Mutating a nanobody against an arabinanase C-terminal domain protein

The target is a protein from Gammaproteobacteria annotated as containing an extracellular endo-alpha-(1->5)-L-arabinanase C-terminal domain. Its binding site is a patch of strands rich in aromatic and other nonpolar side chains, together with loops carrying several charged ones.

Target sequence: MKKALTILLSMLLAGIAHGADLSSASLSGKWTFTHMILDGEKTVPVNLGMEFLPSGEVVNYSRAGKEKNRGNYVIDQGVITYTDKRGPQRWEVKQFDGDTLIVDHKGAEMFFTRP

Starting nanobody (VHH), 126 residues: QVQLVESGGGLVQAGDSLRLSCAASGRTLNIYAMAWFRQAPGKEREFVAAIEWIGGDTYYADSVRGRFTISKDNAKNTVNLRMNSLKSEDTAIYYCAAILDPFSGGTDDPDGVDYWGQGTQVTVSS

Structure prediction before any mutation:
Amino acid sequence: MKKALTILLSMLLAGIAHGADLSSASLSGKWTFTHMILDGEKTVPVNLGMEFLPSGEVVNYSRAGKEKNRGNYVIDQGVITYTDKRGPQRWEVKQFDGDTLIVDHKGAEMFFTRP
Amino acid sequence: QVQLVESGGGLVQAGDSLRLSCAASGRTLNIYAMAWFRQAPGKEREFVAAIEWIGGDTYYADSVRGRFTISKDNAKNTVNLRMNSLKSEDTAIYYCAAILDPFSGGTDDPDGVDYWGQGTQVTVSS
Repeated sequence: MKKALTILLSMLLAGIAHGADLSSASLSGKWTFTHMILDGEKTVPVNLGMEFLPSGEVVNYSRAGKEKNRGNYVIDQGVITYTDKRGPQRWEVKQFDGDTLIVDHKGAEMFFTRP
Repeated sequence: QVQLVESGGGLVQAGDSLRLSCAASGRTLNIYAMAWFRQAPGKEREFVAAIEWIGGDTYYADSVRGRFTISKDNAKNTVNLRMNSLKSEDTAIYYCAAILDPFSGGTDDPDGVDYWGQGTQVTVSS
């Protein structure tokens, strides 16, 4: 078997696992939910703290910095499914570079940045 | 700051219908959801209905499901509660509520509310 075919298959598997750039590991840690864009209009900055845990939990913080509640998240092929008492929310990832996360939720773009 | 003003309360007979309105002003682009809560004398404030500003999904307490309808008008920054088949048990002060973020564990928790209105009295006589 040619060496190039083996490399291509390995890169295809790594490319399929390129969602590993968006993974529980790469998403883990503290984030700030800054604002949304809804119907082409940017909301006033909200700046709410949250923390994605390797366990699959999301810790949401009050403006005072205290834990408010927890949700859960699952990542699958460019979609984050966030679940809390309200049920699952589907977040379609538009951009992720490790320090910026932009998702679409029901036609609104939600913006997250590292602190 | 968001300010919420309720209107439409009053005295009605059991079986009647009533429509409450809530006008939101101030920094309203931050609103994720609007809700109605109510408080009868000597009782805790309880959830009635909510509507998400994005997408328009609605939620109802079991005690009002099928009788009450929540709706919104994004252009006017208002939320409405149409209350049909009113019962004496519906007698309460009704509060409009604004919820600013999608990560509150549920719209049915008064501790998750960011802004409250002043309330409007609904009294249902038999």

Residues are numbered sequentially along each chain, not by an antibody scheme. All structures and binding effects here are computed predictions, and experiments might show something different.

At the start, the binder's CDR3 loop sets Phe103 among nonpolar target residues, CDR2 pairs Glu52 and Asp57 with target Lys106, and CDR1 rests against target Thr43 and Val44. Each round mutates the incumbent, the best design so far, and is judged against it.

1. What does Gly56Asp in CDR2 do? Predicted affinity stays about level. Neither glycine nor aspartate keeps up any contact with the target, so the added charge appears to have no partner. The starting design remains the incumbent.

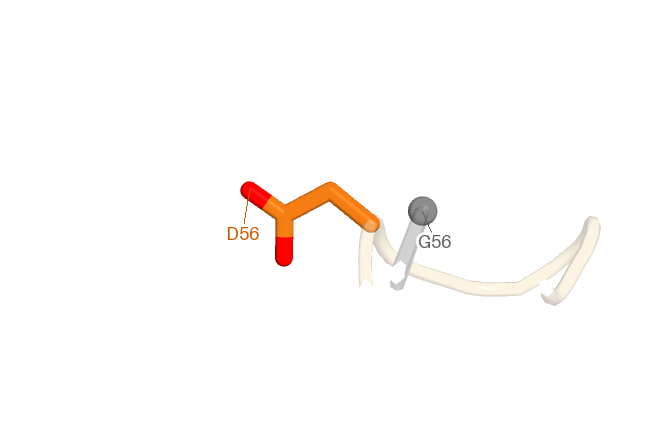
Gly56Asp is shown with the old residue in gray and the new in orange, while target residues, blue in close-ups, are too distant to be drawn. Here and below, any dashes link polar atoms that lie close in one sampled model; some don't hold up in repeat predictions, and the text doesn't count them.

2. How does Tyr32Trp in CDR1 fare? It is predicted to be tolerated, with no clear gain. Tyrosine only grazes target Arg86, Gln89 and His105, whereas the larger tryptophan lies against Met36 and His105. The extra packing brings no evident benefit in this design, and the mutation is not kept.

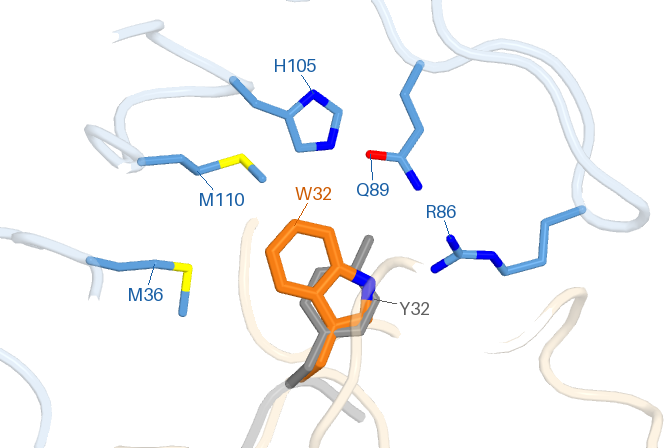
Tyr32Trp is shown with target Met36, Arg86, Gln89, His105 and Met110.

3. What about Tyr32Ser at the same position? This variant is predicted to bind about as well as the incumbent, which stays. The small serine has no lasting target contact, and binder Phe103 loses its backbone hydrogen bonds to target Asn60 and Asn69. The result suggests that the tyrosine ring contributes little in the starting pose.

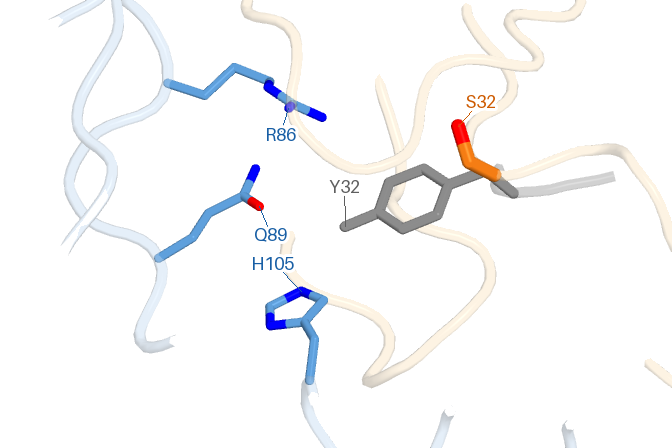
Tyr32Ser is shown with target Arg86, Gln89 and His105.

4. What follows from Leu29Pro in CDR1? Predicted binding is essentially unchanged, and leucine stays. Proline keeps leucine's contact with target Thr43 and adds Val44. Elsewhere, binder Asn30 trades packing on target Val44 for Leu38, binder Ile54 leaves target Met36, and CDR3 gains some packing. These gains and losses may cancel out.

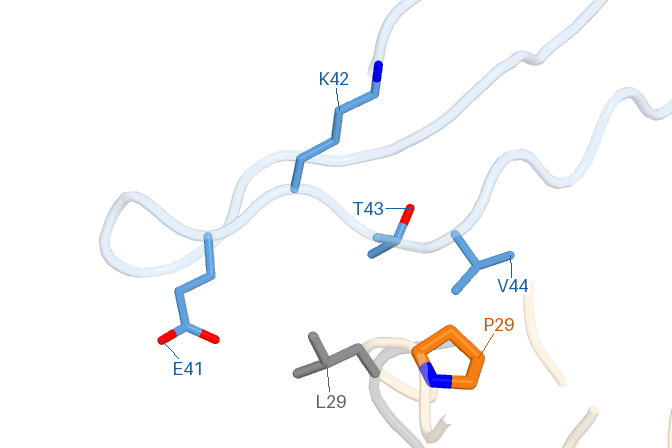
Leu29Pro is shown with target Glu41, Lys42, Thr43 and Val44.

5. How does Leu29Phe/Phe103Ile/Gly105Phe, spanning CDR1 and CDR3, compare? Predicted affinity rises sharply, and this design becomes the incumbent. Ile103 retains phenylalanine's packing against target Phe33, Met50, Asn60, Tyr82 and Trp91, exchanges Phe112 for Met110, and loses the backbone hydrogen bonds. Where Gly105 only skimmed the target, Phe105 lies against target Arg86 and hydrogen-bonds to it through the backbone. Aromatic rings generally suit arginine's flat charged group. Phe29 gives up target Thr43 and merely brushes Leu38 and Lys42. The pose also shifts, with binder Tyr32 gaining a hydrogen bond to target His105 and binder Asp101 losing its salt bridge to target Lys68. No single mutation can take the credit.

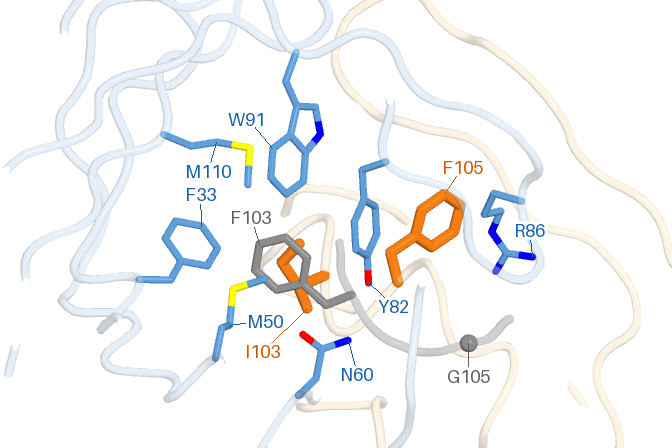
Phe103Ile/Gly105Phe is shown with target Phe33, Met50, Asn60, Tyr82, Arg86, Trp91 and Met110.

6. What is the effect of Phe105Leu in CDR3? The mutation is predicted to be tolerated, but it does not displace the incumbent. Leucine still rests on target Arg86, although the backbone hydrogen bond goes and binder Ile54 parts from target Leu38. A medium-sized nonpolar side chain seems sufficient here, even without a ring.

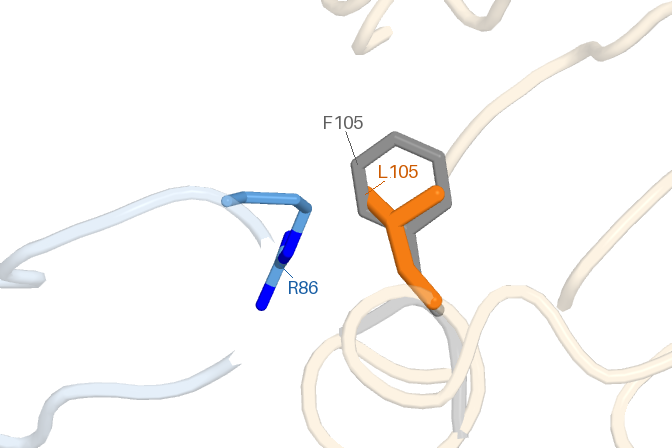
Phe105Leu is shown with target Arg86.

7. What happens with Gly106Phe, one position along? The design is predicted to bind far worse and is dropped. Glycine lightly touches the target loop of Asp84, Lys85 and Arg86. The variant cannot be placed reliably on the target, so its contacts are unknown. A bulky ring may crowd that loop, or CDR3 may need glycine's backbone freedom.

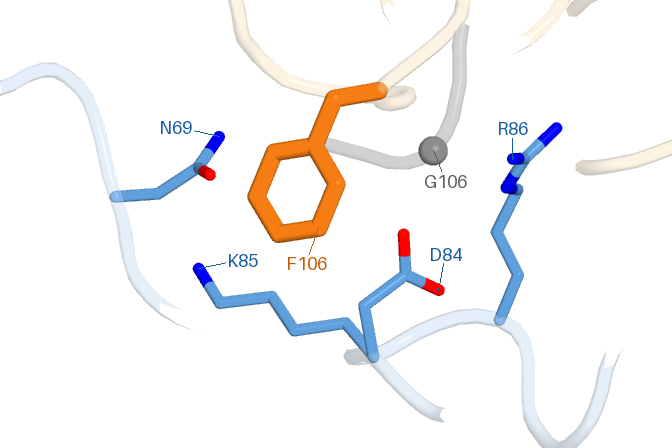
Gly106Phe is shown with target Asn69, Asp84, Lys85 and Arg86.

8. Where does Asn30His/Gly106Tyr/Asp108Ser lead? Predicted affinity falls, so the incumbent stands. In CDR1, His30 keeps asparagine's packing on target Val44, adds Thr43 and hydrogen-bonds to the Val44 backbone. In CDR3, Tyr106 leans on target Asp84, which glycine only grazed, but Ser108 loses aspartate's salt bridge to target Arg86 and its packing on Lys85. Binder Ile103 also leaves target Tyr82. The lost charge pair and the replaced glycine are both plausible causes, which this round cannot separate.

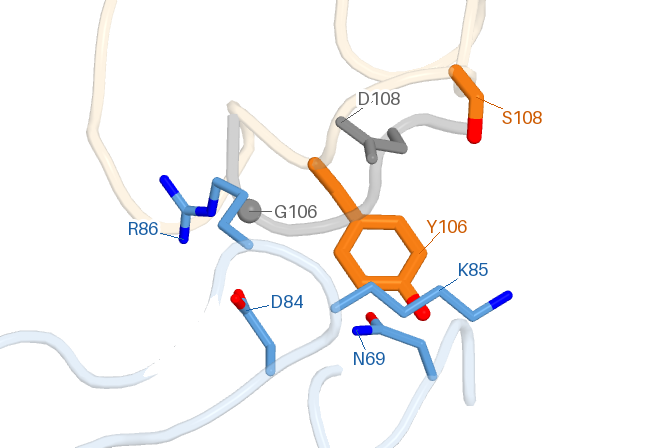
Gly106Tyr/Asp108Ser is shown with target Asn69, Asp84, Lys85 and Arg86.

9. What does Tyr32Trp do in the present incumbent? It is predicted to be advantageous and is carried forward. Tyrosine packs against target His105 and hydrogen-bonds to it. Tryptophan gives up that bond but spreads across target Met36, His105, Lys106 and Ala108, while binder Ile54 loses target Leu38. The same mutation was neutral in round 2, so the pose adopted in round 5 probably lets the broad ring cover more surface.

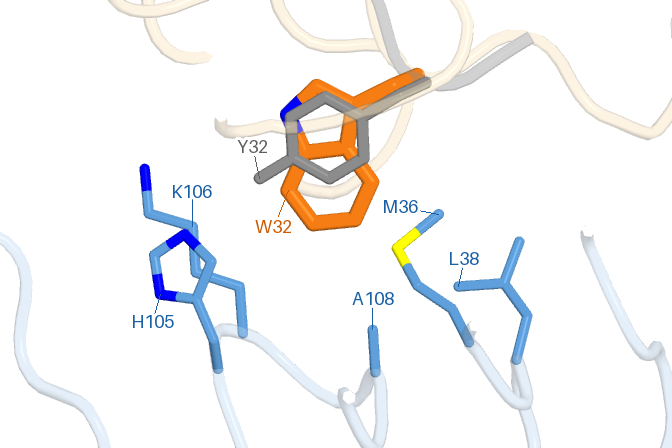
Tyr32Trp is shown with target Met36, Leu38, His105, Lys106 and Ala108.

10. How does the design respond to Phe105Trp? Predicted affinity falls steeply, and phenylalanine stays. Both rings rest on target Arg86, so that contact does not explain the result. Elsewhere, binder Phe29, Asn30 and Ile103 lose target Lys42, Val44 and Tyr82 respectively, although binder Asp108 gains a salt bridge to target Lys85 and binder Ile54 regains target Leu38. Since leucine was tolerated, tryptophan may be too large to fit without disturbing the wider interface.

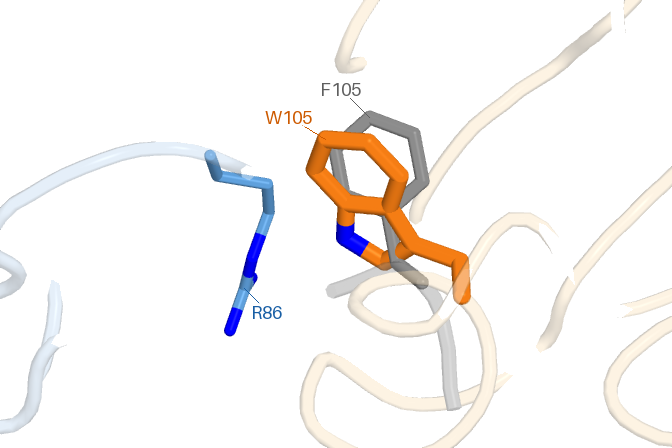
Phe105Trp is shown with target Arg86.

11. What comes of Asp111Asn in CDR3? The variant is predicted to bind better and becomes the incumbent. Aspartate hardly reaches target Lys68, whereas asparagine settles against it. Binder Ser104 gains a hydrogen bond to that lysine, and target Arg86 picks up packing from binder framework residue Phe47 and a backbone hydrogen bond from binder Thr107. Binder Ile103 loses target Leu48. The aspartate had no salt bridge with the target to sacrifice, and the neutral amide may help the loop seat more closely.

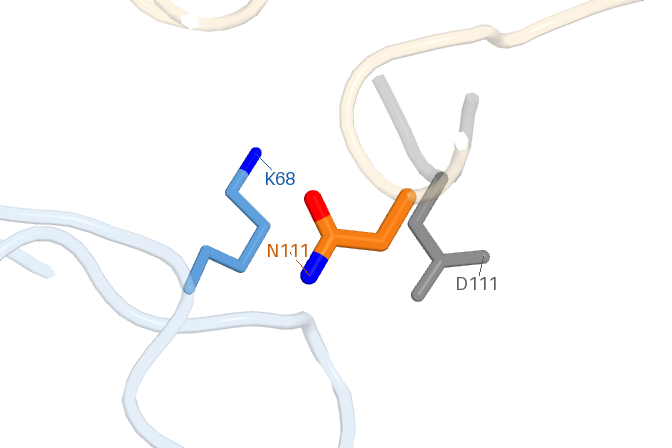
Asp111Asn is shown with target Lys68.

12. How does Tyr59Gly/Gly106Asp/Asn111Tyr, across CDR2 and CDR3, turn out? It is predicted to be severely damaging and is discarded. In the incumbent, Tyr59 lies against target Arg86, Gly106 shares a backbone-to-backbone hydrogen bond with target Lys85, and Asn111 contacts target Lys68. The variant has no dependable pose. Each mutation alters a contacting residue, so the blame cannot be assigned to one.

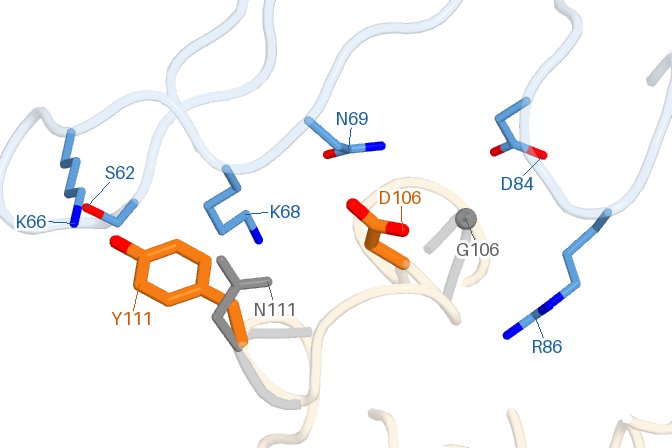
Gly106Asp/Asn111Tyr is laid onto the earlier design's pose, with target Ser62, Lys66, Lys68, Asn69, Asp84 and Arg86.

13. What does Glu52Asp in CDR2 bring? Predicted binding is much worse, so glutamate is retained. Glu52 forms a salt bridge with target Lys106, while aspartate holds no stable target contact. Binder Trp32 also loses Lys106, and new contacts elsewhere evidently do not compensate. Aspartate has the same charge but is one methylene shorter, which suggests that reach matters here.

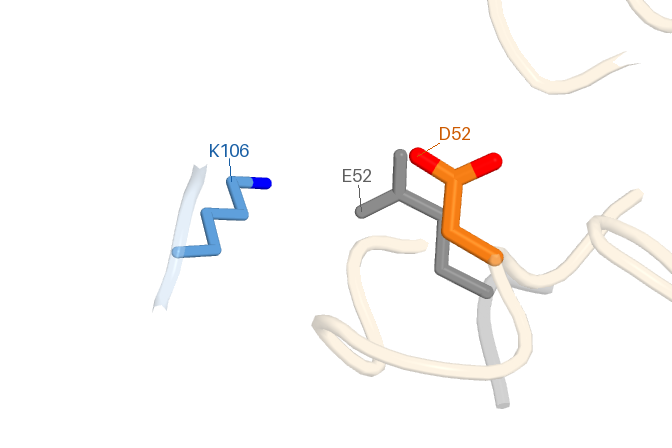
Glu52Asp is shown with target Lys106.

14. What is the result of Gly106Leu in CDR3? Predicted affinity falls a long way, and the incumbent holds. Leucine packs against target Asn69, but glycine's backbone hydrogen bond with target Lys85 disappears. Binder Phe47, Asp101 and Thr107 also lose packing on target Arg86, Phe33 and Asn69 respectively. Taken with round 7, this suggests that a bulky side chain hinders the close approach of the two backbones.

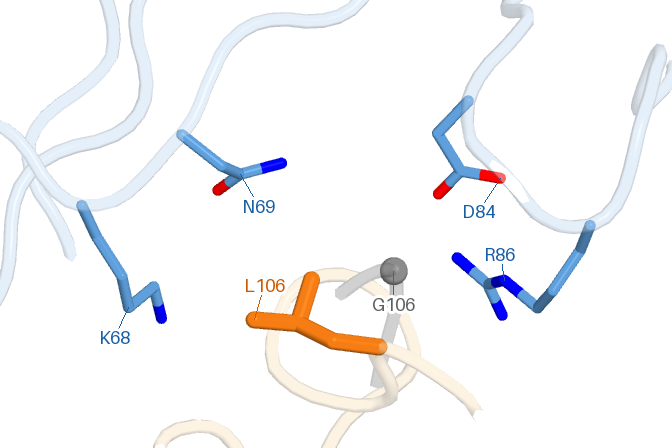
Gly106Leu is shown with target Lys68, Asn69, Asp84 and Arg86.

15. How does Tyr59Arg/Gly106Tyr/Asp108Arg, in CDR2 and CDR3, fare? The design is predicted to bind far worse and is not kept. No reliable pose emerges. The replaced residues all engage target Lys85 or Arg86, including Asp108 through its salt bridge. New arginines could be repelled by this positively charged loop, and tyrosine could crowd it, but their separate effects are unknown.

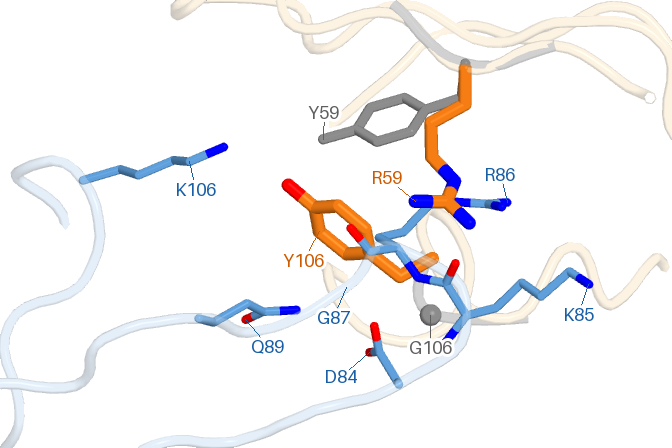
Tyr59Arg/Gly106Tyr is laid onto the earlier design's pose, with target Asp84, Lys85, Arg86, Gly87, Gln89 and Lys106.

The best design overall is the incumbent from round 11, carrying Leu29Phe/Tyr32Trp/Phe103Ile/Gly105Phe/Asp111Asn. It is predicted to bind far better than the start, and its interface is modelled with confidence.

Final sequence: QVQLVESGGGLVQAGDSLRLSCAASGRTFNIWAMAWFRQAPGKEREFVAAIEWIGGDTYYADSVRGRFTISKDNAKNTVNLRMNSLKSEDTAIYYCAAILDPISFGTDDPNGVDYWGQGTQVTVSS

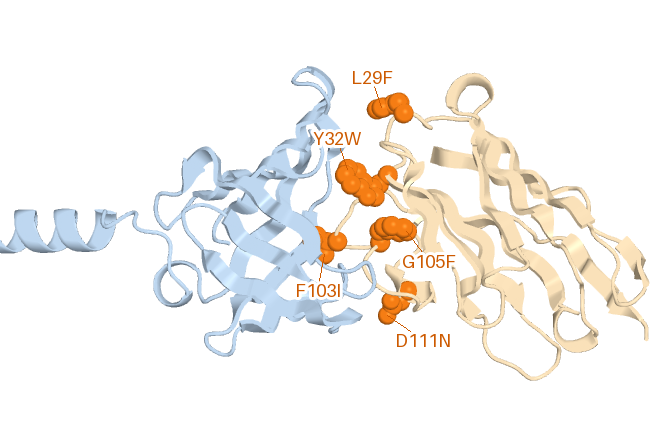
The final complex is shown with the target in pale blue, the binder in pale orange and the side chains that differ from the start as orange spheres.

Against this target, the predictions favor nonpolar packing over the strands. Binder Ile103 sits among target Phe33, Met50, Tyr82, Trp91 and Met110, with binder Pro102 alongside, although isoleucine's own contribution is never isolated. In this pose, a broad tryptophan at binder position 32 is preferred over tyrosine for covering target Met36, His105, Lys106 and Ala108.

At the target's Lys85 and Arg86, the predictions favor phenylalanine or leucine at binder position 105 and glycine at 106. Binder Tyr59 and Asp108 also hold this loop and seem worth keeping, though they are only changed in combinations. Target Lys106 pairs with binder Glu52 and Asp57, and position 52 appears to need glutamate's length. Beside target Lys68, neutral asparagine at binder position 111 is preferred over aspartate.

The changes to avoid in the binder, on these predictions, are tryptophan at 105, a shorter acid at 52, probably positive charges facing target Arg86, and replacement of Gly106, since every variant lacking that glycine is predicted to bind worse.